Engineer: The target is HPt domain-containing protein, from Bacteroidia.

Target: MLAEIKKQFYNDTLRELEGINGKLSAEELPVNEHAVIAEKIFTISHQISGTGPMLGFNSSSVLSRKLEKTFYHIRSGEREITPQLLWQTKRAIEAIIKAISEENSQKEF

Starting antibody Fv, VH then VL: VH: EVQLVESGGGVVQPGRSLRLSCAASEFTFSSYYMHWVRQAPGKGLEWVALIWSDGSRKYYADSVKGRFTISRDNSKNTLYLQMNSLRAEDTAVYYCARSSIRAGRTSGGMDVWGQGTTVTVSS VL: EIVMTQSPAFMSATPGDKVNISCKASQDILIYANWYQQKPGEAAIFIIQESSTLLPGISPRFSGSGYGTDFTLTINNIESEDAAYYFCLQSFSPPLTFGGGTKVEIK

Modelled complex:
């Protein structure tokens, strides 16, 4: 059952991350969509950082905690979404995808 | 084989303009982010500019922002660099480079480089 | 702007040596350090992508490591053909920035 839980978490998480990455790759991201995408990014990064370690997703959880902290401040209005932040966020999401995929492929000991 | 060929370099006085071109062949040009990189004589590499595959976003080094404009014409498989208000410190070999991964992922490194074209800004 | 500080600026090696080149970022760039080799009069060649990924066609004697701010290019069993300039590049955030370069000579 733990292996099935890990597999389901991985598949759901990857699907969400790829969806967010796709929206960040769009030619334009209108300002009125910033709040929606910010909430999605915060939510998924919070879920990974919280649940990931117990399922063996340690590196992806560390990366996600950094992203979660950034988007906590965006949600609170303390930071703006800028073009540079969107670029950096896309890089962070791509790094999380790489890490979680590698961790999903690792043998259990 | 994938090729990038730069042209348009030359000797110009400070304050003048030049336009560089980069002809791409043997790959789907419209599917890649493209870069300009320069190297002053005896110096290291300096990244200059990046353009998205559809031309919708452009990024510049601080040293050239406001003076240089990167552009592309996907129907002609050509990348451009418009260089205005040239300064002595813009003297360099200018390389055109292709992103190592296709658009849809953030641009990685630069896997294919042209041979370079030389720009000399001298009074 | 993210500054990439590369060291040493120059080194001399003997064939068979193991060589390490350091690149330090002025801020956390996750895995997004890249390494290039450049011989005089030539365009650069991409050797290591995203900290540790060896590009196709590059000798497995080259390897990369690092995360965050500290990155290393390693050349094992160095050969005379490895004499070149080596540059790191951060691709985490525009403007993209190169390190200052390391000249490697072979005795």
């Amino acid at each position: 059952m733990l292996a099935e839980i890990k597999k389901q978490f991985y598949n759901d998480t990857l699907r969400e991350l790829e969806g967010i990455n796709g929206k960040l790759s769009a030619e334009e991201l209108p300002v009125n969509e910033h709040a929606v995408i910010a909430e999605k990014i915060f939510t998924i990064s919070h879920q990974i950082s919280g649940t990931g370690p117990m399922l063996g997703f340690n590196s992806s959880s560390v990366l996600s905690r950094k992203l979660e902290k950034t988007f906590y401040h965006i949600r609170s209005g303390e930071r703006e979404i800028t073009p540079q932040l969107l670029w950096q966020t896309k890089r962070a999401i791509e790094a999380i995808i790489k890490a979680i995929s590698e961790e999903n492929s690792q043998k259990e000991f | 084989e994938v090729q990038l060929v730069e042209s348009g370099g030359g000797v110009v006085q400070p304050g003048r303009s030049l336009r560089l071109s980069c002809a791409a062949s043997e790959f789907t040009f419209s599917s890649y982010y493209m870069h300009w990189v320069r190297q002053a004589p005896g110096k290291g590499l300096e990244w200059v500019a990046l353009i998205w595959s559809d031309g919708s976003r452009k990024y510049y080094a601080d040293s050239v922002k406001g003076r240089f404009t990167i552009s592309r014409d996907n129907s002609k498989n050509t990348l451009y660099l418009q260089m205005n208000s040239l300064r002595a410190e813009d003297t360099a070999v200018y390389y055109c480079a292709r992103s190592s991964i296709r658009a849809g992922r953030t641009s990685g490194g630069m896997d294919v480089w042209g041979q370079g074209t030389t720009v000399t800004v001298s009074s | 702007e993210i500054v990439m500080t590369q060291s040493p600026a120059f080194m001399s090696a003997t064939p068979g040596d193991k060589v390490n080149i350091s690149c330090k970022a002025s801020q956390d760039i996750l895995i997004y350090a890249n390494w290039y080799q450049q011989k005089p009069g030539e365009a650069a060649i991409f050797i290591i992508q995203e900290s540790s990924t060896l590009l196709p066609g590059i000798s497995p004697r080259f390897s990369g490591s690092g995360y965050g701010t500290d990155f290393t290019l390693t050349i094992n069993n160095i050969e005379s053909e490895d004499a070149a300039y080596y540059f790191c590049l951060q691709s985490f955030s525009p403007p993209l920035t190169f390190g200052g370069g390391t000249k490697v000579e072979i005795k």

Analyst: Structures and effects alike are computed: each effect comes from how a structure prediction model rates the interface, and no experiment has confirmed any of them.

Engineer: Trial 1 is H:G104W/L:P94D, in CDR-H3 and CDR-L3, numbering each chain sequentially. What happens?

Analyst: The pair is expected to reduce affinity greatly, so the starting design stands. H:Gly104 makes only slight contact with target Asn21, Ser25 and Lys90, while L:Pro94 lies against target Trp87 and its backbone hydrogen-bonds to Gln84. The variant has no reliable pose, so its new contacts can't be read. Perhaps there is little room for a side chain at H:104, but the two mutations aren't separated.

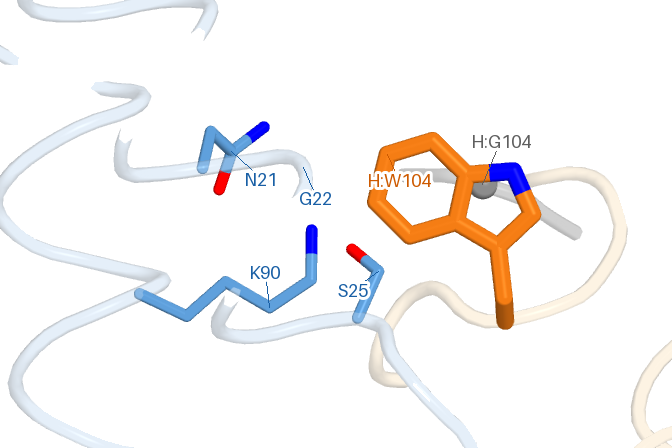
Close-up of H:G104W laid onto the earlier design's pose, old side chain gray, new one orange, and target residues Asn21, Gly22, Ser25 and Lys90 blue. Dashes in these pictures mark polar contacts in a single prediction; the description keeps to bonds found in a majority of the models.

Engineer: Trial 2 is L:Y32L/L:F92M, in CDR-L1 and CDR-L3, again on the starting design.

Analyst: It is predicted to destabilize the complex severely, and is not kept. L:Tyr32 touches target Arg91 and Ala95, and its side chain hydrogen-bonds to their backbones. L:Phe92 covers target Gln88 and Arg91, with a backbone hydrogen bond to Trp87. The model settles on no pose for the variant. One likely factor is that leucine's side chain cannot hydrogen-bond as tyrosine's does.

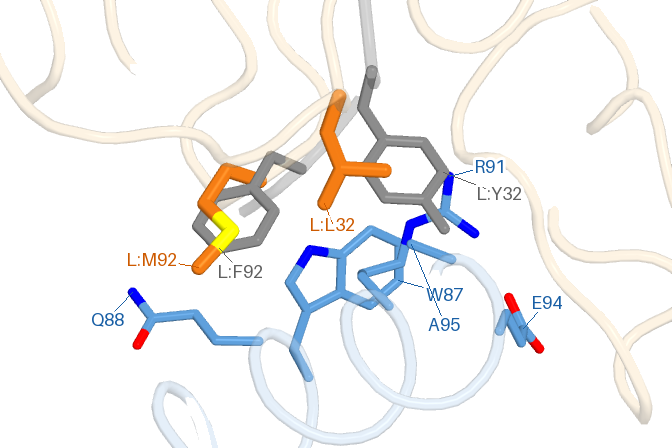
Close-up of L:F92M and L:Y32L with target residues Trp87, Gln88, Arg91, Glu94 and Ala95.

Engineer: Trial 3 is H:R57G/L:S93T, in CDR-H2 and CDR-L3. How does it compare with the starting design?

Analyst: Affinity is expected to fall, though less steeply than in trials 1 and 2, and the starting design remains the best. The side chain of H:Arg57 hydrogen-bonds to the backbone of target Ala26, and L:Ser93 hydrogen-bonds to target Gln84. The new pose is too uncertain to read. Glycine has no side chain to replace arginine's bond, which may explain part of the loss.

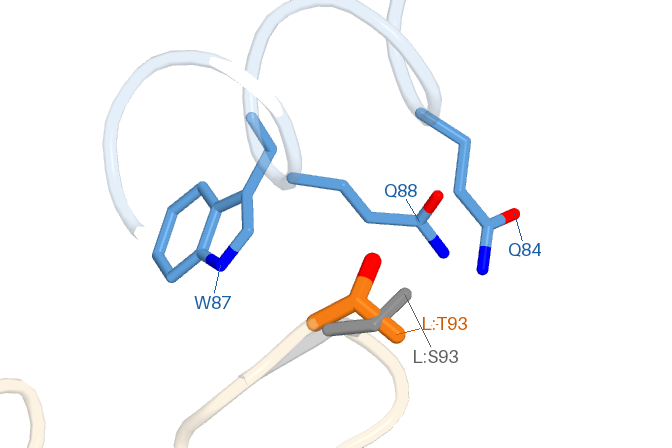
Close-up of L:S93T laid onto the earlier design's pose, with target residues Gln84, Trp87 and Gln88.

Engineer: Trial 4 is H:W52Y/H:G104A, in CDR-H2 and CDR-H3. Does the smaller change at H:104 behave differently?

Analyst: This pair too is predicted to destabilize the complex, by a clear margin, and the starting design stays. H:Trp52 rests against target Ser25, near the slight contacts of H:Gly104. No dependable pose emerges for the variant. Even alanine adds a side chain at H:104, so a tight fit there remains plausible, but H:W52Y could equally be responsible.

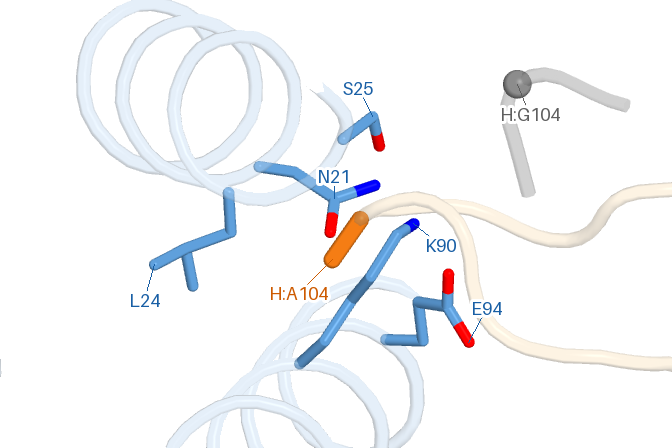
Close-up of H:G104A laid onto the earlier design's pose, with target residues Asn21, Leu24, Ser25, Lys90 and Glu94.

Engineer: Trial 5 is H:T106R/H:S107G, two neighbours in CDR-H3 of the starting design.

Analyst: A large loss of affinity is expected, so neither mutation is carried forward. H:Thr106 touches target Trp87 and Arg91, hydrogen-bonds through its backbone to Arg91 and Glu94, and adds a side-chain bond to Glu94. H:Ser107 only grazes Arg91. The variant's contacts are unresolved. Arginine is much larger than threonine and may not fit this close-packed spot.

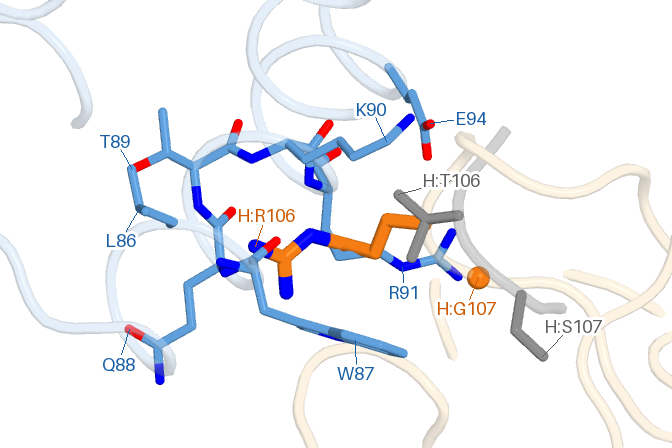
Close-up of H:T106R and H:S107G laid onto the earlier design's pose, with target residues Leu86, Trp87, Gln88, Thr89, Lys90, Arg91 and Glu94.

Engineer: Trial 6 is H:D54S/L:L96Y, in CDR-H2 and CDR-L3. Do they matter to the starting design?

Analyst: Together they are predicted to destabilize the complex strongly, and the starting design is retained. Neither H:Asp54 nor L:Leu96 has a lasting contact with the target beforehand, and the variant gives no trustworthy pose. The contacts therefore don't explain the result.

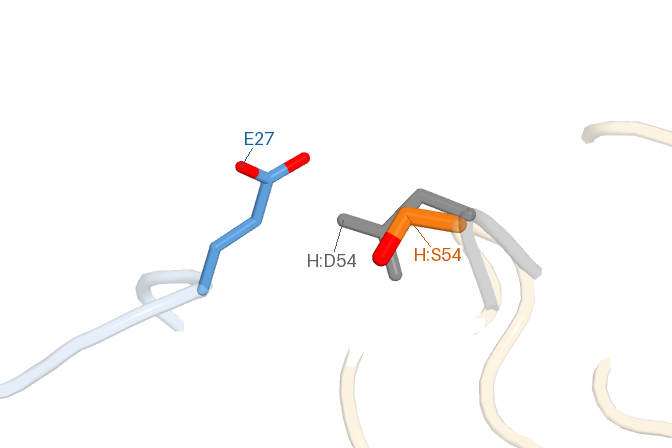
Close-up of H:D54S laid onto the earlier design's pose, with target residue Glu27.

Engineer: Trial 7 is L:F92Y/L:L96Y, both in CDR-L3. What does the model say about two tyrosines?

Analyst: It expects them to reduce affinity sharply, and the best design so far is still the starting one. L:Phe92 has the contacts described in trial 2; L:Leu96 has none that persist. Tyrosine keeps the aromatic ring at L:92, so losing a ring cannot be the reason here. With no confident variant pose, the cause stays open.

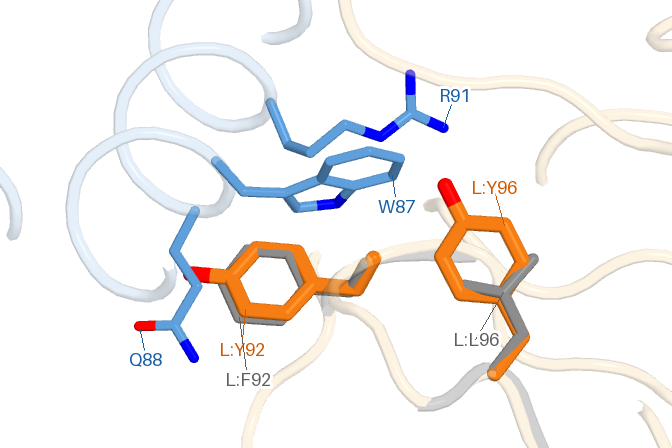
Close-up of L:F92Y and L:L96Y laid onto the earlier design's pose, with target residues Trp87, Gln88 and Arg91.

Engineer: Trial 8 is L:L30V/L:S93R, in CDR-L1 and CDR-L3 of the starting design.

Analyst: The complex is predicted to be heavily destabilized, and the change is dropped. L:Leu30 sits against target Leu63 and Ala92; L:Ser93 hydrogen-bonds to target Gln84. The replacement contacts can't be determined. Arginine is far bulkier than serine, which may crowd L:93, but the smaller valine may contribute as well.

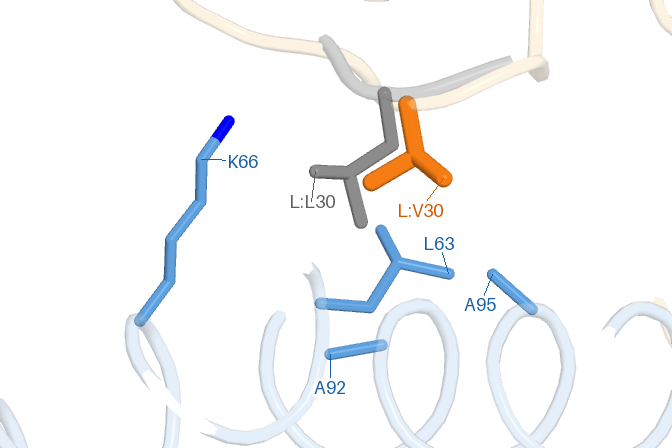
Close-up of L:L30V laid onto the earlier design's pose, with target residues Leu63, Lys66, Ala92 and Ala95.

Engineer: Trial 9 is H:W52F/L:S91D, in CDR-H2 and CDR-L3 of the starting design.

Analyst: It is expected to enhance affinity greatly, and both mutations are carried forward. L:Ser91 hydrogen-bonds to target Arg91; L:Asp91 forms a salt bridge with it and adds a backbone hydrogen bond to Trp87. H:52 shifts from target Ser25 to Trp87. A negative side chain facing a positive arginine plausibly helps, though the pair was scored together.

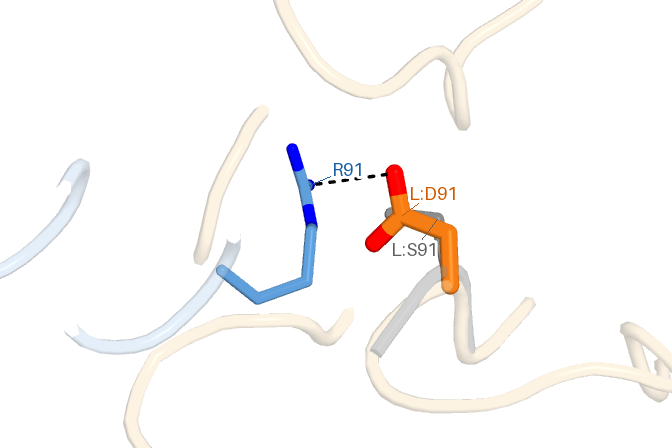
Close-up of L:S91D with target residue Arg91.

Engineer: Trial 10 is H:F52W/L:I31V on that new design, restoring tryptophan in CDR-H2 and trimming a CDR-L1 side chain.

Analyst: Affinity is expected to drop clearly, so H:Phe52 and L:Ile31 stay. Tryptophan returns to target Ser25, leaving Trp87. L:Ile31 touches target Ala95, but L:Val31 has no steady contact, perhaps because it is smaller. L:Tyr67 also loses its hydrogen bond to target Lys66, although L:Glu50 gains a salt bridge with Arg91.

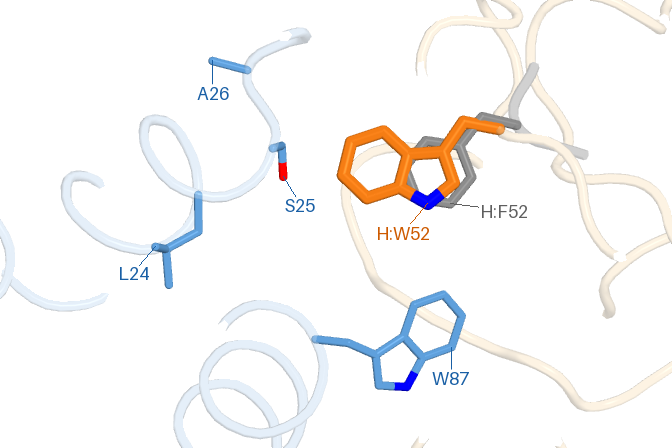
Close-up of H:F52W with target residues Leu24, Ser25, Ala26 and Trp87.

Engineer: Trial 11 is H:T106Y/L:S93T on the best design so far, revisiting CDR-H3 and CDR-L3.

Analyst: The pair is predicted to destabilize the complex, and isn't adopted. H:Tyr106 still touches target Arg91 but loses Trp87 and the backbone hydrogen bonds to Arg91 and Glu94. Its size may disturb the fit threonine allows. L:Thr93 keeps serine's contacts with Gln84 and Gln88, so those offer no explanation for any loss at L:93.

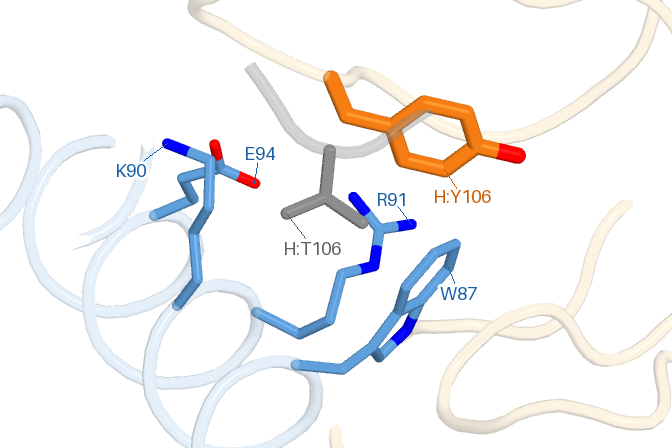
Close-up of H:T106Y with target residues Trp87, Lys90, Arg91 and Glu94.

Engineer: Trial 12 is H:D54K/H:G108Y on the best design so far, in CDR-H2 and CDR-H3.

Analyst: Affinity is expected to improve clearly, and this becomes the best design so far. H:Asp54 sits close to target Glu27, negative beside negative. H:Lys54 removes that clash of charge and adds a backbone hydrogen bond to Glu27, which H:Ser53 and H:Ser56 now also bond. H:Tyr108 reaches target Trp87 and Arg91, where glycine made no steady contact. Some bonds from H:Gly104 are lost, and the two mutations can't be credited separately.

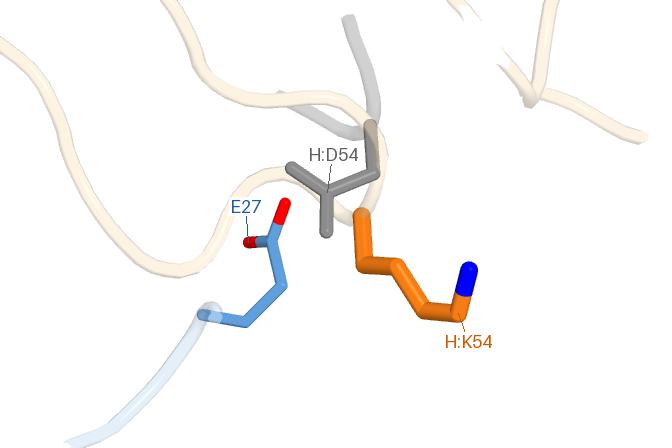
Close-up of H:D54K with target residue Glu27.

Engineer: Trial 13 is H:Y108W/L:D28W on the design carrying those lysine and tyrosine changes. Do larger aromatics in CDR-H3 and CDR-L1 suit it?

Analyst: They are predicted to destabilize the complex greatly, so H:Tyr108 and L:Asp28 remain. H:Trp108 keeps target Trp87 and Arg91 and even adds Lys90. L:Trp28 still touches target Lys66 but, being uncharged, cannot keep aspartate's salt bridge, a plausible part of the loss. The salt bridge between H:Arg105 and target Glu18 disappears too.

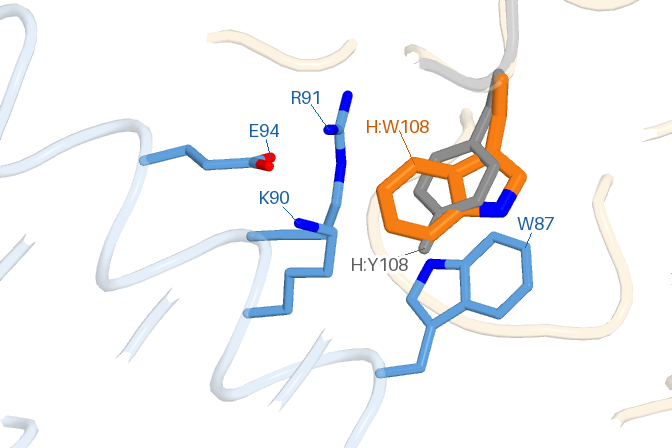
Close-up of H:Y108W with target residues Trp87, Lys90, Arg91 and Glu94.

Engineer: Trial 14 is H:S56K/L:I31L on the best design so far, in CDR-H2 and CDR-L1.

Analyst: The complex is expected to be clearly more stable, and both mutations are kept. H:Ser56 hydrogen-bonds to target Glu27; H:Lys56 keeps the backbone bond and lies against Glu27 and Glu28, where its positive charge should suit two acids. L:Leu31 makes firmer contact with target Lys98 than isoleucine did. H:Tyr59 gains contact with Pro83, while L:Leu30 loses Leu63 and Ala92. The gain belongs to the pair.

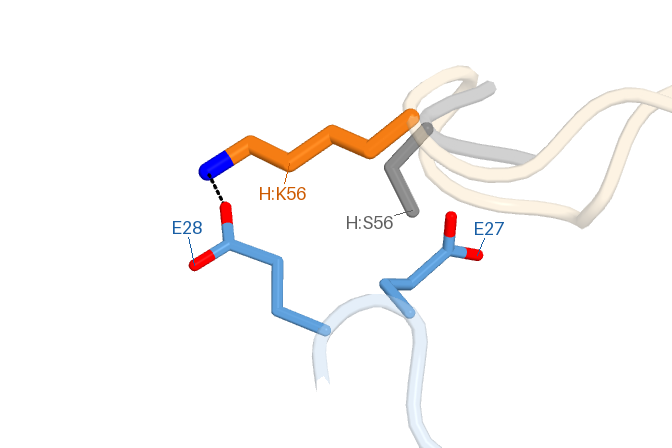
Close-up of H:S56K with target residues Glu27 and Glu28.

Engineer: Trial 15 is L:L31I/L:P94F on that design, reversing one CDR-L1 change and enlarging a CDR-L3 side chain.

Analyst: It is predicted to reduce affinity plainly, so leucine and proline stay. L:Ile31 returns to a weak touch on target Lys98. L:Phe94 keeps proline's contacts with Gln84 and Trp87 and adds Pro83, yet H:Tyr59 loses Pro83 and L:Glu50 loses its salt bridge with Arg91. Losing that pairing of opposite charges may outweigh the added contact.

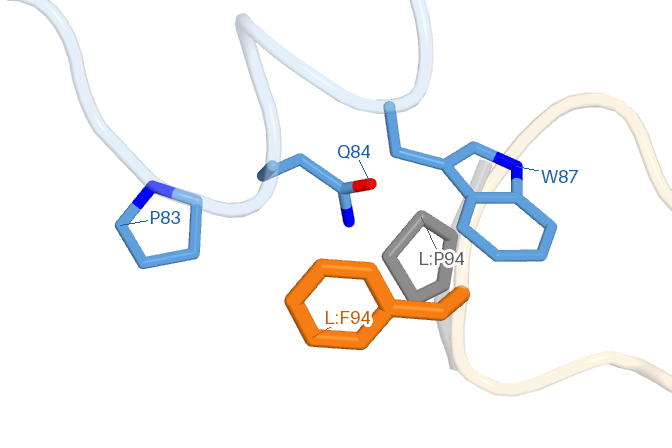
Close-up of L:P94F with target residues Pro83, Gln84 and Trp87.

Engineer: Trial 16 is L:L31E/L:Y32Q, side by side in CDR-L1 of the best design so far.

Analyst: A severe loss of affinity is expected, and the design is left unchanged. L:Glu31 has no steady contact, whereas leucine touched target Lys98. L:Gln32 still reaches Arg91 but loses Ala95, perhaps because it lacks tyrosine's broad aromatic ring. The salt bridge between H:Arg105 and target Glu18 also goes.

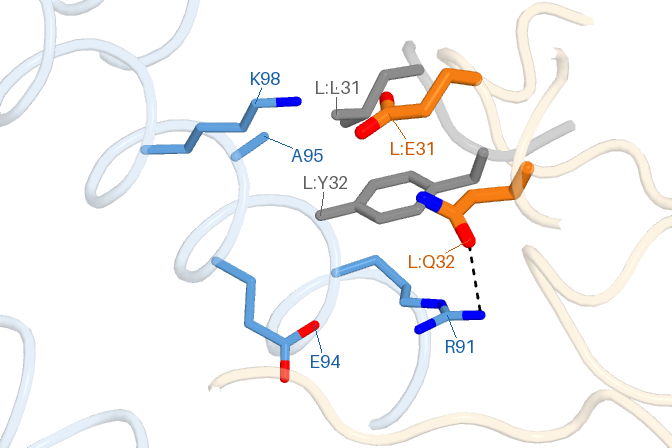
Close-up of L:Y32Q and L:L31E with target residues Arg91, Glu94, Ala95 and Lys98.

Engineer: Trial 17 is H:R57Y/L:P94F on the best design so far, in CDR-H2 and CDR-L3.

Analyst: This is predicted to destabilize the complex strongly, and is rejected. H:Arg57's side chain hydrogen-bonds to the backbones of target Leu24 and Ala26, and it also touches Glu27 and Leu86. H:Tyr57 keeps only Glu27 and adds Glu28; losing arginine's charge and hydrogen bonds probably hurts. L:Phe94 keeps proline's contacts, but the L:Glu50 salt bridge is lost again.

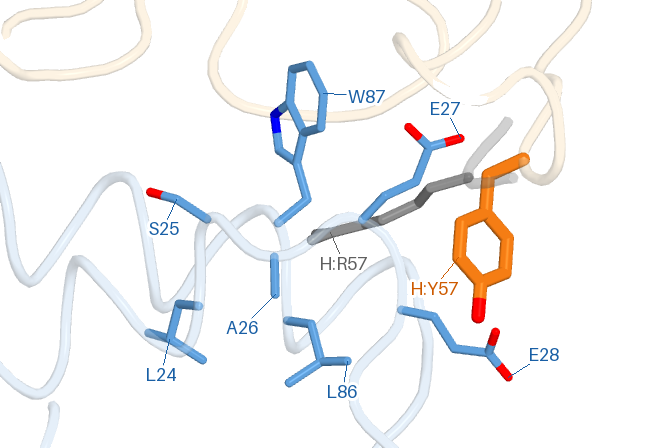
Close-up of H:R57Y with target residues Leu24, Ser25, Ala26, Glu27, Glu28, Leu86 and Trp87.

Engineer: Trial 18 is H:R57N/L:D91L on the best design so far, in CDR-H2 and CDR-L3.

Analyst: Affinity is expected to decline clearly, so H:Arg57 and L:Asp91 stay. H:Asn57 bonds with Glu27 but loses Leu24, Ala26 and Leu86. L:Leu91 keeps the backbone hydrogen bonds to target Trp87 and Arg91, but an uncharged side chain can't hold the salt bridge with Arg91, a likely contributor.

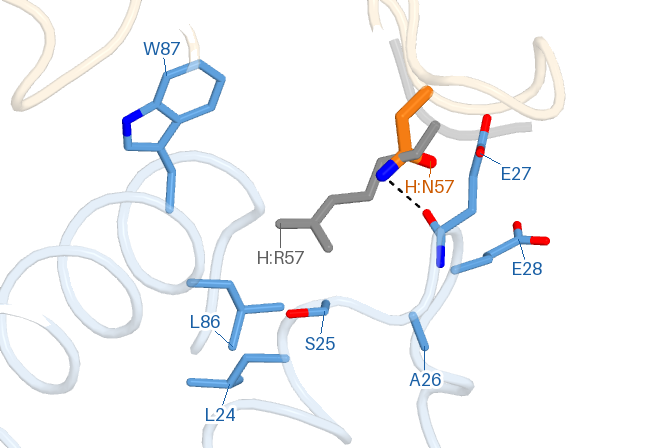
Close-up of H:R57N with target residues Leu24, Ser25, Ala26, Glu27, Glu28, Leu86 and Trp87.

Engineer: Which design is the overall best?

Analyst: It is the one from trial 14, carrying H:W52F/H:D54K/H:S56K/H:G108Y/L:I31L/L:S91D. Its affinity is predicted to be far better than the starting design's.

Final antibody Fv, VH then VL: VH: EVQLVESGGGVVQPGRSLRLSCAASEFTFSSYYMHWVRQAPGKGLEWVALIFSKGKRKYYADSVKGRFTISRDNSKNTLYLQMNSLRAEDTAVYYCARSSIRAGRTSYGMDVWGQGTTVTVSS VL: EIVMTQSPAFMSATPGDKVNISCKASQDILLYANWYQQKPGEAAIFIIQESSTLLPGISPRFSGSGYGTDFTLTINNIESEDAAYYFCLQDFSPPLTFGGGTKVEIK

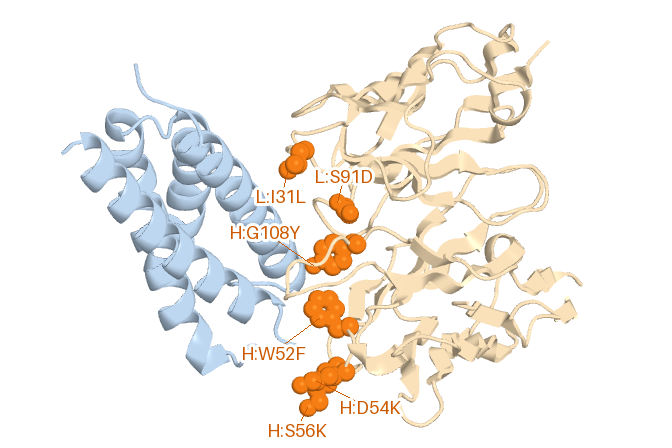
The whole final complex, target pale blue and binder pale orange, with side chains that differ from the start as orange spheres.

Engineer: What does this target want from a binder?

Analyst: The predictions favor matching its charges. Around target Glu27 and Glu28, they favor lysine at H:54 and H:56 and arginine at H:57, where glycine, tyrosine and asparagine all came with losses. Facing target Arg91, they favor aspartate at L:91, with L:Glu50 as a second acidic partner. L:Asp28 pairs with target Lys66, and H:Arg105 with Glu18.

Around target Trp87 and Arg91, they favor tyrosine at H:108, phenylalanine at L:92 and proline at L:94. L:Tyr32 spans Arg91 and Ala95, and L:Leu31 covers Lys98. Phenylalanine is favored at H:52, though its contacts shift between designs.

They advise against adding a side chain at H:Gly104, enlarging H:Thr106, or replacing L:Ser93, even with threonine. L:L96Y also appears only in losing pairs. Every trial joined two mutations, so each of these lessons is a lead to test singly, not a settled rule.